# Fitting a nanobody to a Halobacterium DUF7344 protein

The target is a DUF7344 domain-containing protein from Halobacterium jilantaiense, possibly one domain of it. The site spans helical surfaces and a loop rich in aspartate.

Target sequence: MKLVVCVLKYRMDDTLFTALADENRRRLLTLLATASDGDPPVRVPEDLLVSTPTSPETAVRLHHVHLPKLAAMGYVEWDPDSGTVRRGPAFEDLLPLLTVIHEHETAAGD

Starting nanobody sequence: EVQLVESGGGLVQPGGSLRLSCAASGFIVFFASIAWFRQAPGKEREGVSGINILRSEIYYADSVKGRFTISSDNAKNTVYLQMNSLRPEDTAVYYCARLRRSQRLTLRPSDVGYWGKGTLVTVSS

Here is the predicted structure of the unmutated complex.
Amino acid sequence: MKLVVCVLKYRMDDTLFTALADENRRRLLTLLATASDGDPPVRVPEDLLVSTPTSPETAVRLHHVHLPKLAAMGYVEWDPDSGTVRRGPAFEDLLPLLTVIHEHETAAGD
Amino acid sequence: EVQLVESGGGLVQPGGSLRLSCAASGFIVFFASIAWFRQAPGKEREGVSGINILRSEIYYADSVKGRFTISSDNAKNTVYLQMNSLRPEDTAVYYCARLRRSQRLTLRPSDVGYWGKGTLVTVSS
């Protein structure tokens, strides 16, 4: 399956582009994409920024902006008390475009 | 449901080549760590090669470096193992496997979350 054909199959609506427009949302969604059914739930912010320190500003935006937005769109299921995140019922709709974005970034960012 | 289906095994003479395929369903290989293991008669299952496409990470066991090449075709959701310069000691059942998240490509059987059915490779002496 060519990348362009995959993207065209999943209607290009504003909700999908909104979810993927922010770097921290993309990093969270990518982490969820790497998870298998047997893995523990993703912990935010701890698992999101493993290679870089989590700023207090980033943690605040994840909790108050990014996670509520993604949960409302159905892309994630978030428990704010435990800080854990799982895939939501619409999560698979993101995967074709998310893959294309990473393939572009890999090619461009050598 | 996660499935991994291997193909491409068979009988080959020493010095020959085979390409194994691992067709995946239920997940996208681009976001996974995928590995090939093998089990020779009377031996324990051992890691052969692994790939994590997102992190651009590839591993080869010392016994196969320079002879085997792991690759992927993301459009087909498939991982390949090109096996060149085959030797009788490469005779084994080869398994495709998806590793657990956060696993380094150290390729221990305990690192595997899902196993394929296996495909037999026989290198005649």
């Amino acid at each position: 399956m060519k990348l362009v054909v995959c993207v065209l199959k999943y209607r290009m609506d504003d909700t999908l582009f909104t979810a993927l427009a922010d770097e921290n949302r993309r990093r969270l969604l990518t982490l969820l994409a790497t998870a298998s059914d047997g893995d523990p739930p993703v912990r935010v912010p701890e698992d999101l920024l493993v290679s870089t320190p989590t700023s207090p500003e980033t943690a605040v935006r994840l909790h108050h902006v990014h996670l509520p937005k993604l949960a409302a769109m159905g892309y994630v299921e978030w428990d704010p008390d435990s800080g854990t995140v799982r895939r939501g019922p619409a999560f698979e709709d993101l995967l074709p475009l998310l893959t294309v974005i990473h393939e572009h970034e890999t090619a461009a960012g050598d | 449901e996660v499935q991994l289906v291997e193909s491409g095994g068979g009988l080959v003479q020493p010095g020959g080549s085979l390409r194994l395929s691992c067709a995946a369903s239920g997940f996208i290989v681009f976001f996974a760590s995928i590995a090939w293991f093998r089990q020779a008669p009377g031996k324990e299952r051992e890691g052969v090669s692994g790939i994590n496409i997102l992190r651009s990470e590839i591993y080869y066991a010392d016994s196969v470096k320079g002879r085997f090449t792991i690759s992927s075709d993301n459009a087909k959701n498939t991982v390949y193992l090109q096996m060149n310069s085959l030797r009788p000691e490469d005779t084994a059942v080869y398994y495709c496997a998806r590793l657990r998240r956060s696993q380094r490509l150290t390729l221990r059987p305990s690192d595997v979350g899902y196993w394929g059915k296996g495909t037999l490779v026989t290198v005649s002496s």

All structures and effects here are computed predictions, and none has been confirmed by experiment. Numbering is sequential along each chain, with no antibody scheme. Every substitution is in the binder, and each variant is built on and compared with the running best, initially the starting nanobody.

## The helical face and its rim

What follows from glycine in place of Leu54, tyrosine in place of Leu99 and proline in place of Ser102? Predicted affinity falls sharply, and no reliable pose emerges. Of the three, only Leu54 in CDR2 had a steady contact, against the target's His102. Glycine removes that packing, though the two CDR3 substitutions could also distort their loop.

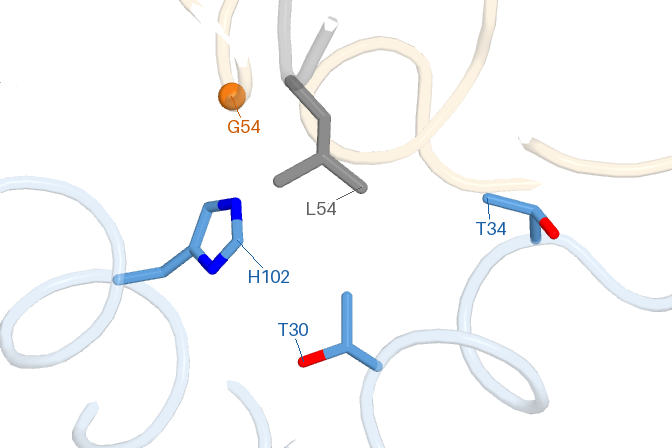
Glycine in place of Leu54 near the target's Thr30, Thr34 and His102, with the old side chain gray, the new one orange and target residues blue. These views use one predicted model apiece and draw its polar contacts as dashes; the text goes by what most predictions agree on, which may be fewer bonds.

How does the binder fare with tyrosine in place of Ile28, threonine in place of Phe31 and histidine in place of Tyr114? Binding is predicted to weaken greatly, leaving the pose uncertain. Ile28 lay on the target's Leu95, and Tyr114 only grazed its loop. Phe31 in CDR1 bridged two target helices, from Ala33 and Thr34 to Leu98, Thr99 and His102, a span probably beyond threonine.

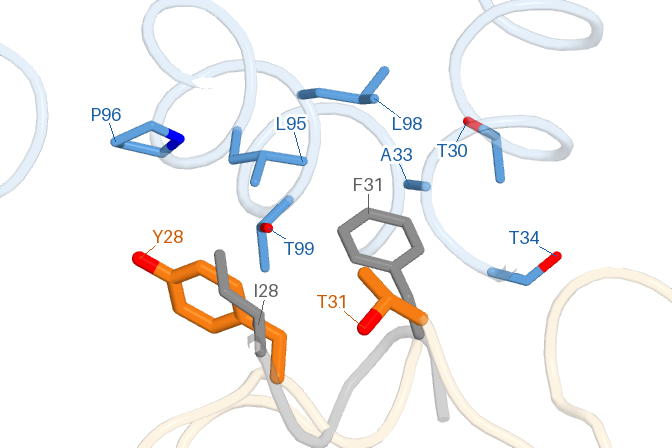
Threonine in place of Phe31 and tyrosine in place of Ile28, near the target's Thr34, Leu95 and Leu98.

What about aspartate in place of Ser33, arginine in place of Ser56 and glycine in place of Arg100? The set is expected to hurt. Previously free of steady contacts, position 56 now reaches the target's Thr106 and forms a salt bridge with its Asp110. However, the binder's Arg101 leaves the target's Thr34. Asp33 makes no steady contact and Gly100 scarcely any, so their cost, if any, may lie in loop shape.

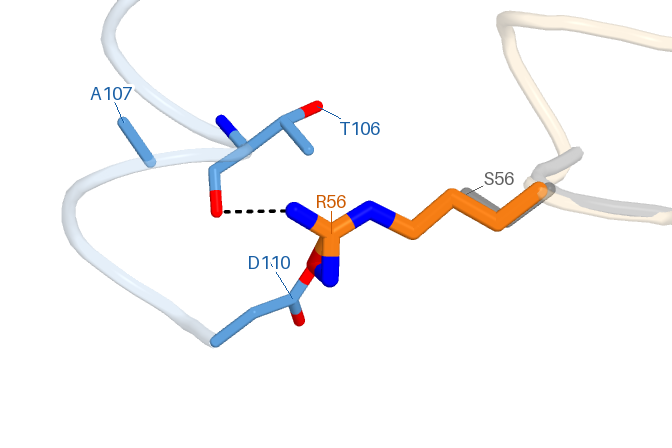
Arginine in place of Ser56, near the target's Thr106, Ala107 and Asp110.

## CDR3 and the target's loop

What happens with tyrosine in place of Arg100, glutamate in place of Gln103 and serine in place of Gly113? These CDR3 substitutions are predicted to strengthen binding, and the variant becomes the running best. Where arginine only brushed the target's Asp39, tyrosine packs against Gly38 and Asp39, plausibly because a flat ring suits exposed backbone. Ser113 adds a hydrogen bond to the target's Ser36, and the binder's Arg101 gains one to the target's Leu31 backbone. Glu103 has no steady partner, and no single substitution can be credited.

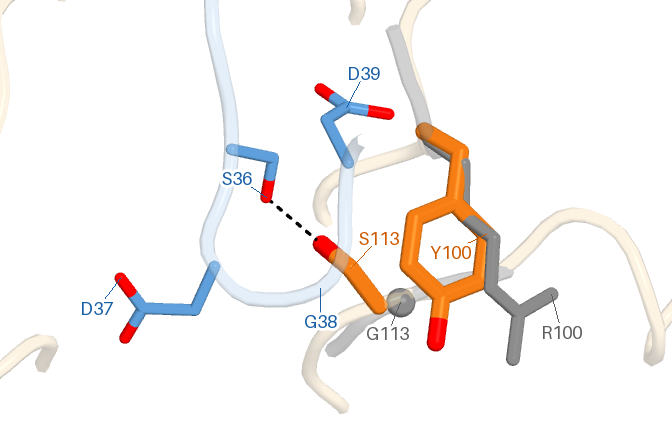
Tyrosine in place of Arg100 and serine in place of Gly113, beside the target's Ser36, Gly38 and Asp39.

What comes of arginine in place of Phe30, threonine in place of Leu54 and phenylalanine in place of Arg101? Predicted affinity drops steeply, with no dependable pose. Phe30 covered the target's Thr99, His102 and Glu103, with Leu54 also on His102, so that helix loses two nonpolar partners. Phenylalanine also cannot supply Arg101's side-chain hydrogen bond.

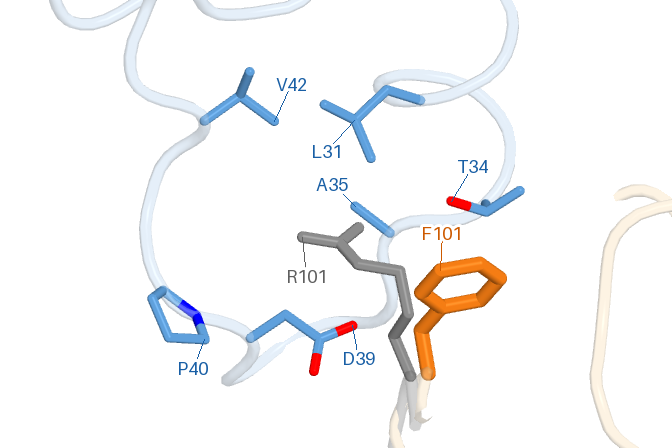
Phenylalanine in place of Arg101, laid onto the earlier pose near the target's Leu31, Thr34 and Asp39.

How do tryptophan in place of Ile28, tyrosine in place of Arg98 and leucine in place of Ser113 perform? They are predicted to weaken binding. Trp28 extends from the target's Leu95 to Pro96, and Leu113 meets its Gly38. Yet the hydrogen bonds from binder positions 98 and 113 to the target's Ala35 backbone and Ser36 vanish, suggesting that extra packing does not repay them.

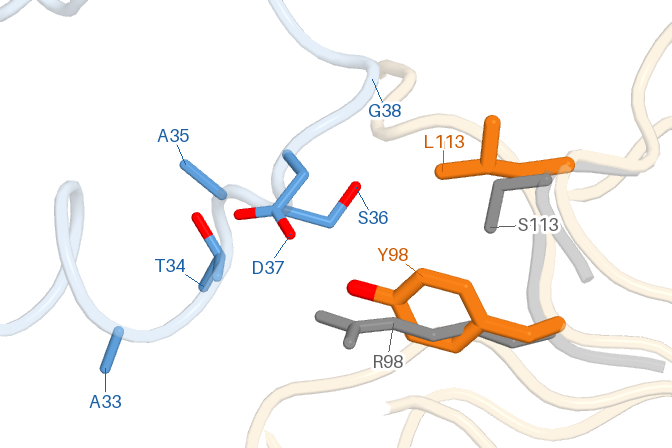
Tyrosine in place of Arg98 and leucine in place of Ser113, near the target's Ala35, Ser36 and Gly38.

And glutamine in place of Ile28, glycine in place of Arg98 and arginine in place of Tyr100? This is expected to hurt badly, and the binder cannot be placed reliably. CDR3 gives up both Arg98's hydrogen-bonding side chain and the ring on the target's loop, while a polar amide replaces the hydrophobic partner of the target's Leu95.

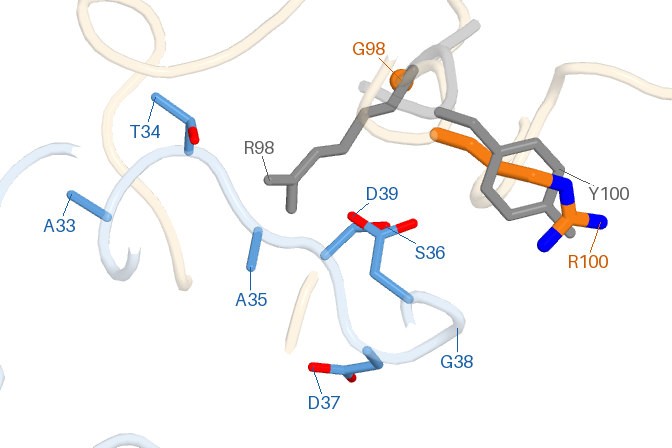
Arginine in place of Tyr100 and glycine in place of Arg98, beside the target's Ala35, Ser36 and Asp39.

## CDR1, CDR2 and the target's helices

What is the effect of proline in place of Ile28, isoleucine in place of Val29 and arginine in place of Ser56? Predicted affinity rises, making this the running best. Pro28 keeps the contact with the target's Leu95 and may stiffen CDR1, while position 29 still has no steady partner. Arg56 again hydrogen-bonds to the target's Thr106 backbone and pairs with its Asp110. The same contacts appeared in a losing variant, so the accompanying substitutions evidently matter.

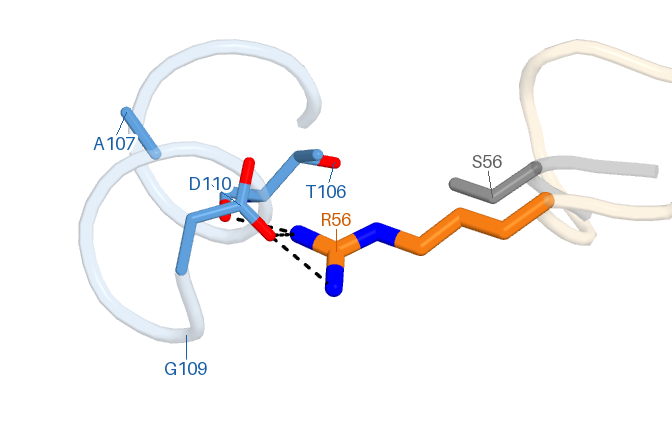
Arginine in place of Ser56, near the target's Thr106, Gly109 and Asp110.

What follows from leucine in place of Pro28, glutamine in place of Phe31 and lysine in place of Arg101? Binding is predicted to weaken severely, without a trustworthy pose. Phe31 had by now also reached the target's Thr30 and Leu95, a largely nonpolar setting that probably suits glutamine poorly. Leucine drops proline's rigidity, and lysine keeps arginine's charge but lacks its broad hydrogen-bonding tip.

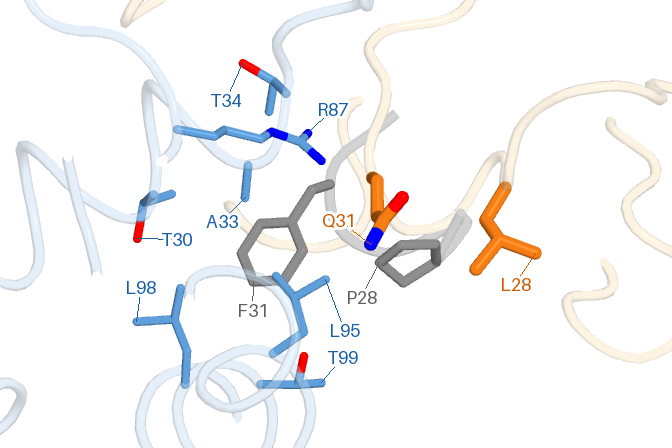
Glutamine in place of Phe31 and leucine in place of Pro28, near the target's Thr34, Leu95 and Leu98.

What about glycine in place of Leu54, serine in place of Arg56 and tyrosine in place of Leu99? Predicted affinity plunges, and the pose is unresolved. CDR2 loses the side chains that reached the target's His102, Thr106 and Asp110. Leu99 only skimmed the target's Ser36, so any harm from tyrosine may be indirect.

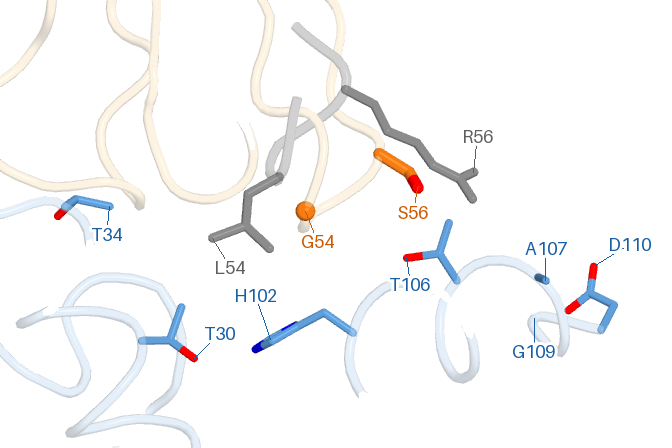
Serine in place of Arg56 and glycine in place of Leu54, near the target's His102, Thr106 and Asp110.

How does the binder respond to leucine in place of Phe31, asparagine in place of Arg98 and valine in place of Glu103? The trio is expected to hurt greatly, and no convincing complex forms. Leucine lacks the ring's breadth. Asparagine removes a positive charge near the target's Arg87 but may be too short for Arg98's hydrogen bonds. The binder's Glu103 had come to rest on the target's Val50.

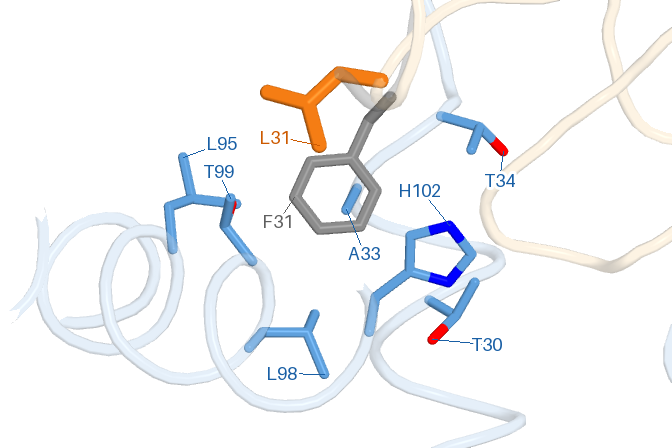
Leucine in place of Phe31, among the target's Thr34, Leu98 and His102.

What happens with leucine in place of Phe30, proline in place of Leu99 and proline in place of Arg101? Predicted affinity falls a long way as the binder shifts. Leu30 keeps only the target's His102 from the ring's former contacts. Pro101 still packs on the target's Leu31 and Thr34, but lacks the backbone NH and polar tip for donating hydrogen bonds, and Pro99 has no steady contact. New salt bridges to the target's Asp39 and Arg27 apparently do not compensate.

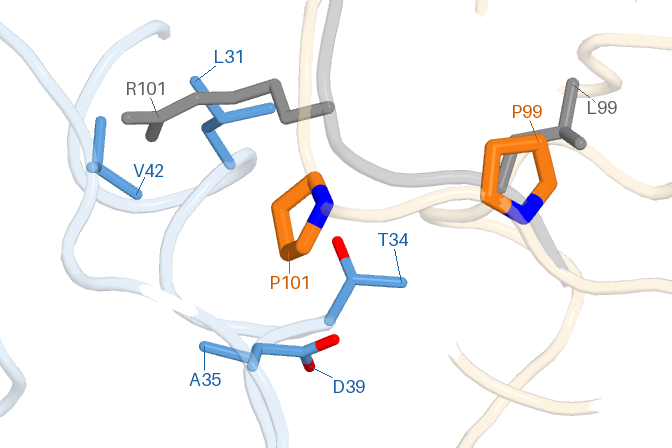
Prolines in place of Arg101 and Leu99, with the old binder laid onto the new pose, near the target's Leu31, Thr34 and Asp39.

## The edges of the interface

What comes of tyrosine in place of Arg56, tyrosine in place of Arg98 and histidine in place of Tyr100? They are predicted to weaken binding greatly. His100 keeps the ring packing and adds a hydrogen bond to the target's Asp39, and Tyr56 still engages its Thr106. Losing the salt bridge to the target's Asp110 and Arg98's hydrogen bonds is the likelier explanation.

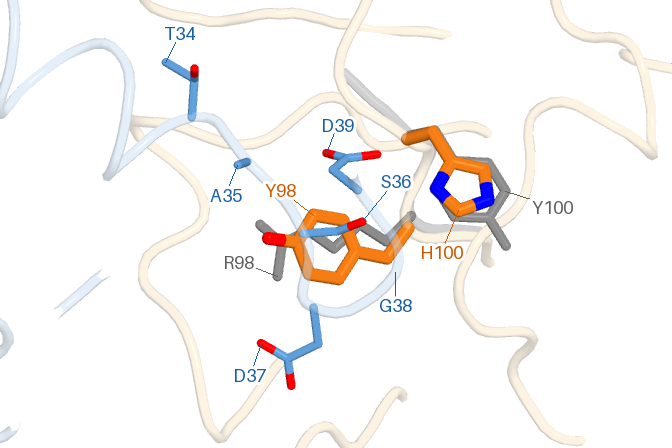
Histidine in place of Tyr100 and tyrosine in place of Arg98, beside the target's Ser36, Gly38 and Asp39.

How do tyrosine in place of Pro28, asparagine in place of Glu103 and aspartate in place of Ser113 fare? Predicted affinity is much lower. The target's Leu95 and Ser36 keep their contacts with positions 28 and 113, but Asn103 leaves its Val50 and the binder's Arg98 loses both hydrogen bonds. Perhaps Asp113 diverts that arginine or is repelled by the acidic loop.

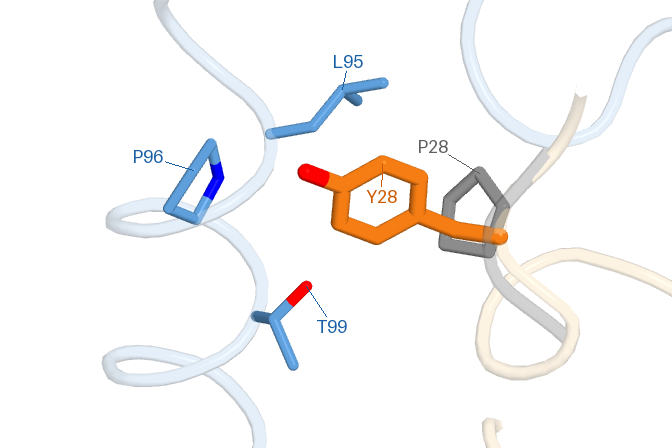
Tyrosine in place of Pro28, near the target's Leu95, Pro96 and Thr99.

And leucine in place of Phe31, threonine in place of Arg56 and arginine in place of Tyr100? These are expected to hurt, and the pose moves. Leu31 retains only the target's His102, and Thr56 has no steady partner. Arg100 trades loop packing for a salt bridge with the target's Asp47, which seems insufficient to replace the lost fit.

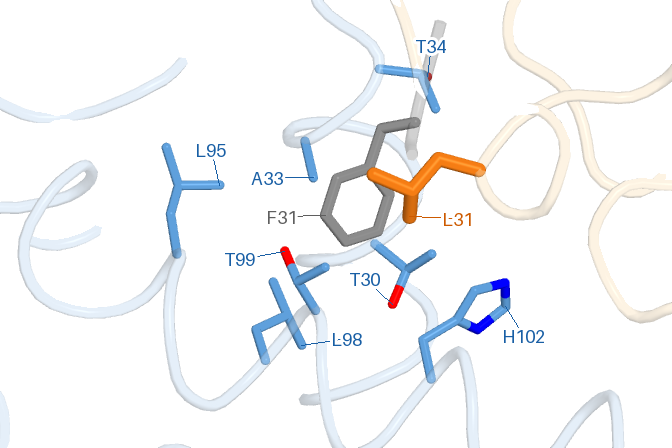
Leucine in place of Phe31, near the target's Thr30, Leu98 and His102.

## Around the target's His102 and Thr34

What is the effect of tryptophan in place of Phe30, methionine in place of Leu54 and glycine in place of Arg56? Binding is predicted to weaken drastically, with no settled pose. Both partners of the target's His102 stay hydrophobic but change shape, and glycine cannot reach its Asp110. Any of these could contribute.

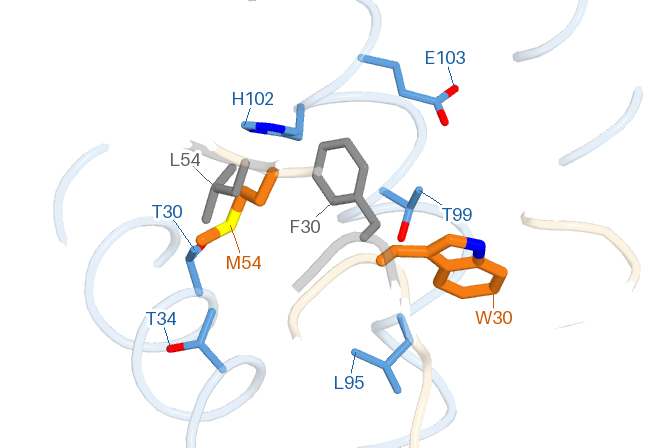
Tryptophan in place of Phe30 and methionine in place of Leu54, near the target's Thr99, His102 and Glu103.

What about tryptophan in place of Phe30, threonine in place of Arg98 and phenylalanine in place of Leu99? Predicted affinity collapses, and the placement is again doubtful. Tryptophan may crowd the helix that Phe30 covered, but threonine also lacks Arg98's reach toward the target's Ala35, so the larger ring cannot be blamed alone.

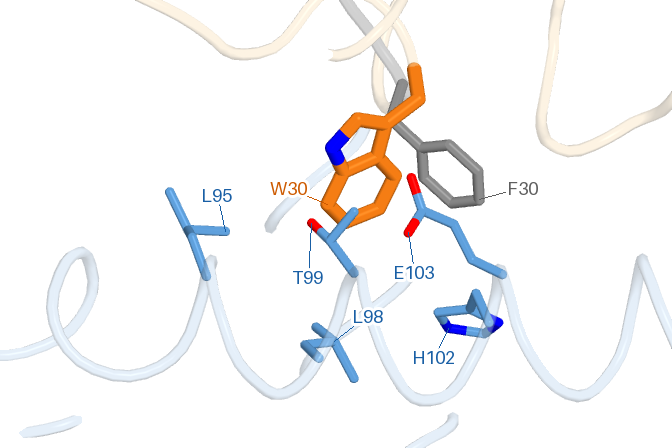
Tryptophan in place of Phe30, laid onto the earlier pose near the target's Thr99, His102 and Glu103.

What follows from serine in place of Arg98, proline in place of Arg101 and threonine in place of Ser113? A steep fall in affinity is predicted, with no credible pose. Threonine preserves the hydroxyl that met the target's Ser36. The removal of both arginines, which bonded to the target's Leu31, Ala35, Ser36 and Asp39, probably matters more.

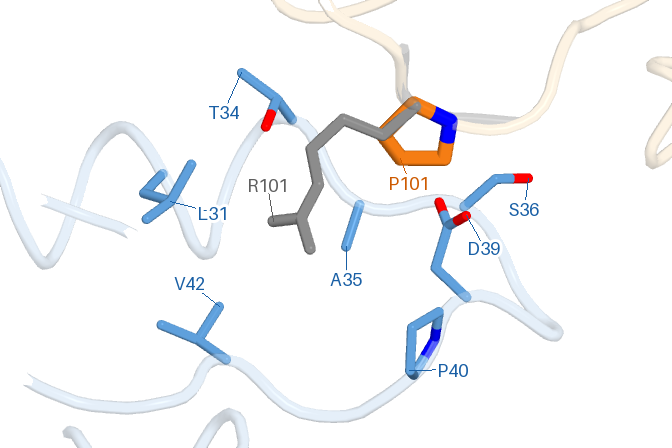
Proline in place of Arg101, laid onto the earlier pose near the target's Leu31, Thr34 and Asp39.

What happens with tyrosine in place of Phe31, tyrosine in place of Leu54 and arginine in place of Leu99? The combination is expected to hurt substantially. Tyr31 keeps most of the ring's packing and hydrogen-bonds to the target's Thr99, Tyr54 adds contact with its Thr30, and position 99 stays marginal. Tyr31 does leave the target's Leu95, and the binder's Arg101 leaves the target's Leu31, but the contacts do not fully explain so large a loss.

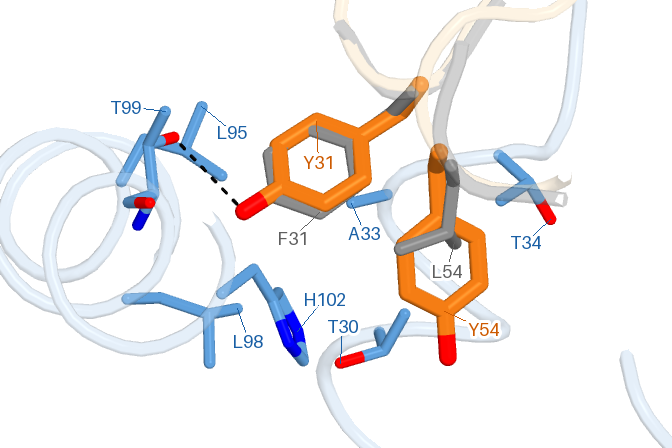
Tyrosines in place of Phe31 and Leu54, near the target's Thr30, Thr99 and His102.

## What the target wants

The best design overall carries Pro28, Ile29, Arg56, Tyr100, Glu103 and Ser113. Its predicted affinity is far above that of the start, with moderate confidence in the modelled interface.

Final sequence: EVQLVESGGGLVQPGGSLRLSCAASGFPIFFASIAWFRQAPGKEREGVSGINILRREIYYADSVKGRFTISSDNAKNTVYLQMNSLRPEDTAVYYCARLYRSERLTLRPSDVSYWGKGTLVTVSS

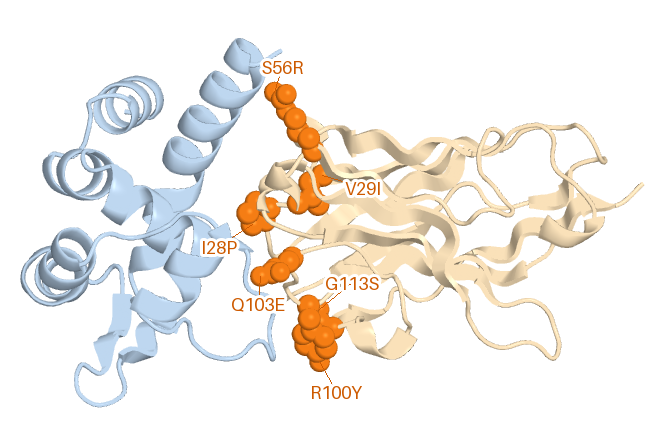
The whole final complex, with the target pale blue, the binder pale orange and side chains that differ from the start as orange spheres.

Because substitutions always came in threes, preferences at single positions are inferences. On the target's helices, the predictions favor a nonpolar core from the binder: Phe31 between the helices, Phe30 and Leu54 on the target's His102, and a compact residue such as Pro28 on its Leu95. At the rim, they favor Arg56 reaching the target's Asp110.

Along the target's loop, they favor the binder's Arg98 and Arg101 for hydrogen bonds to backbone, a ring at position 100 over the target's Gly38 and Asp39, and a small hydroxyl at 113 facing its Ser36. They argue against resizing the core residues, making them polar or replacing either of those CDR3 arginines, even when a new salt bridge or extra packing appears in exchange.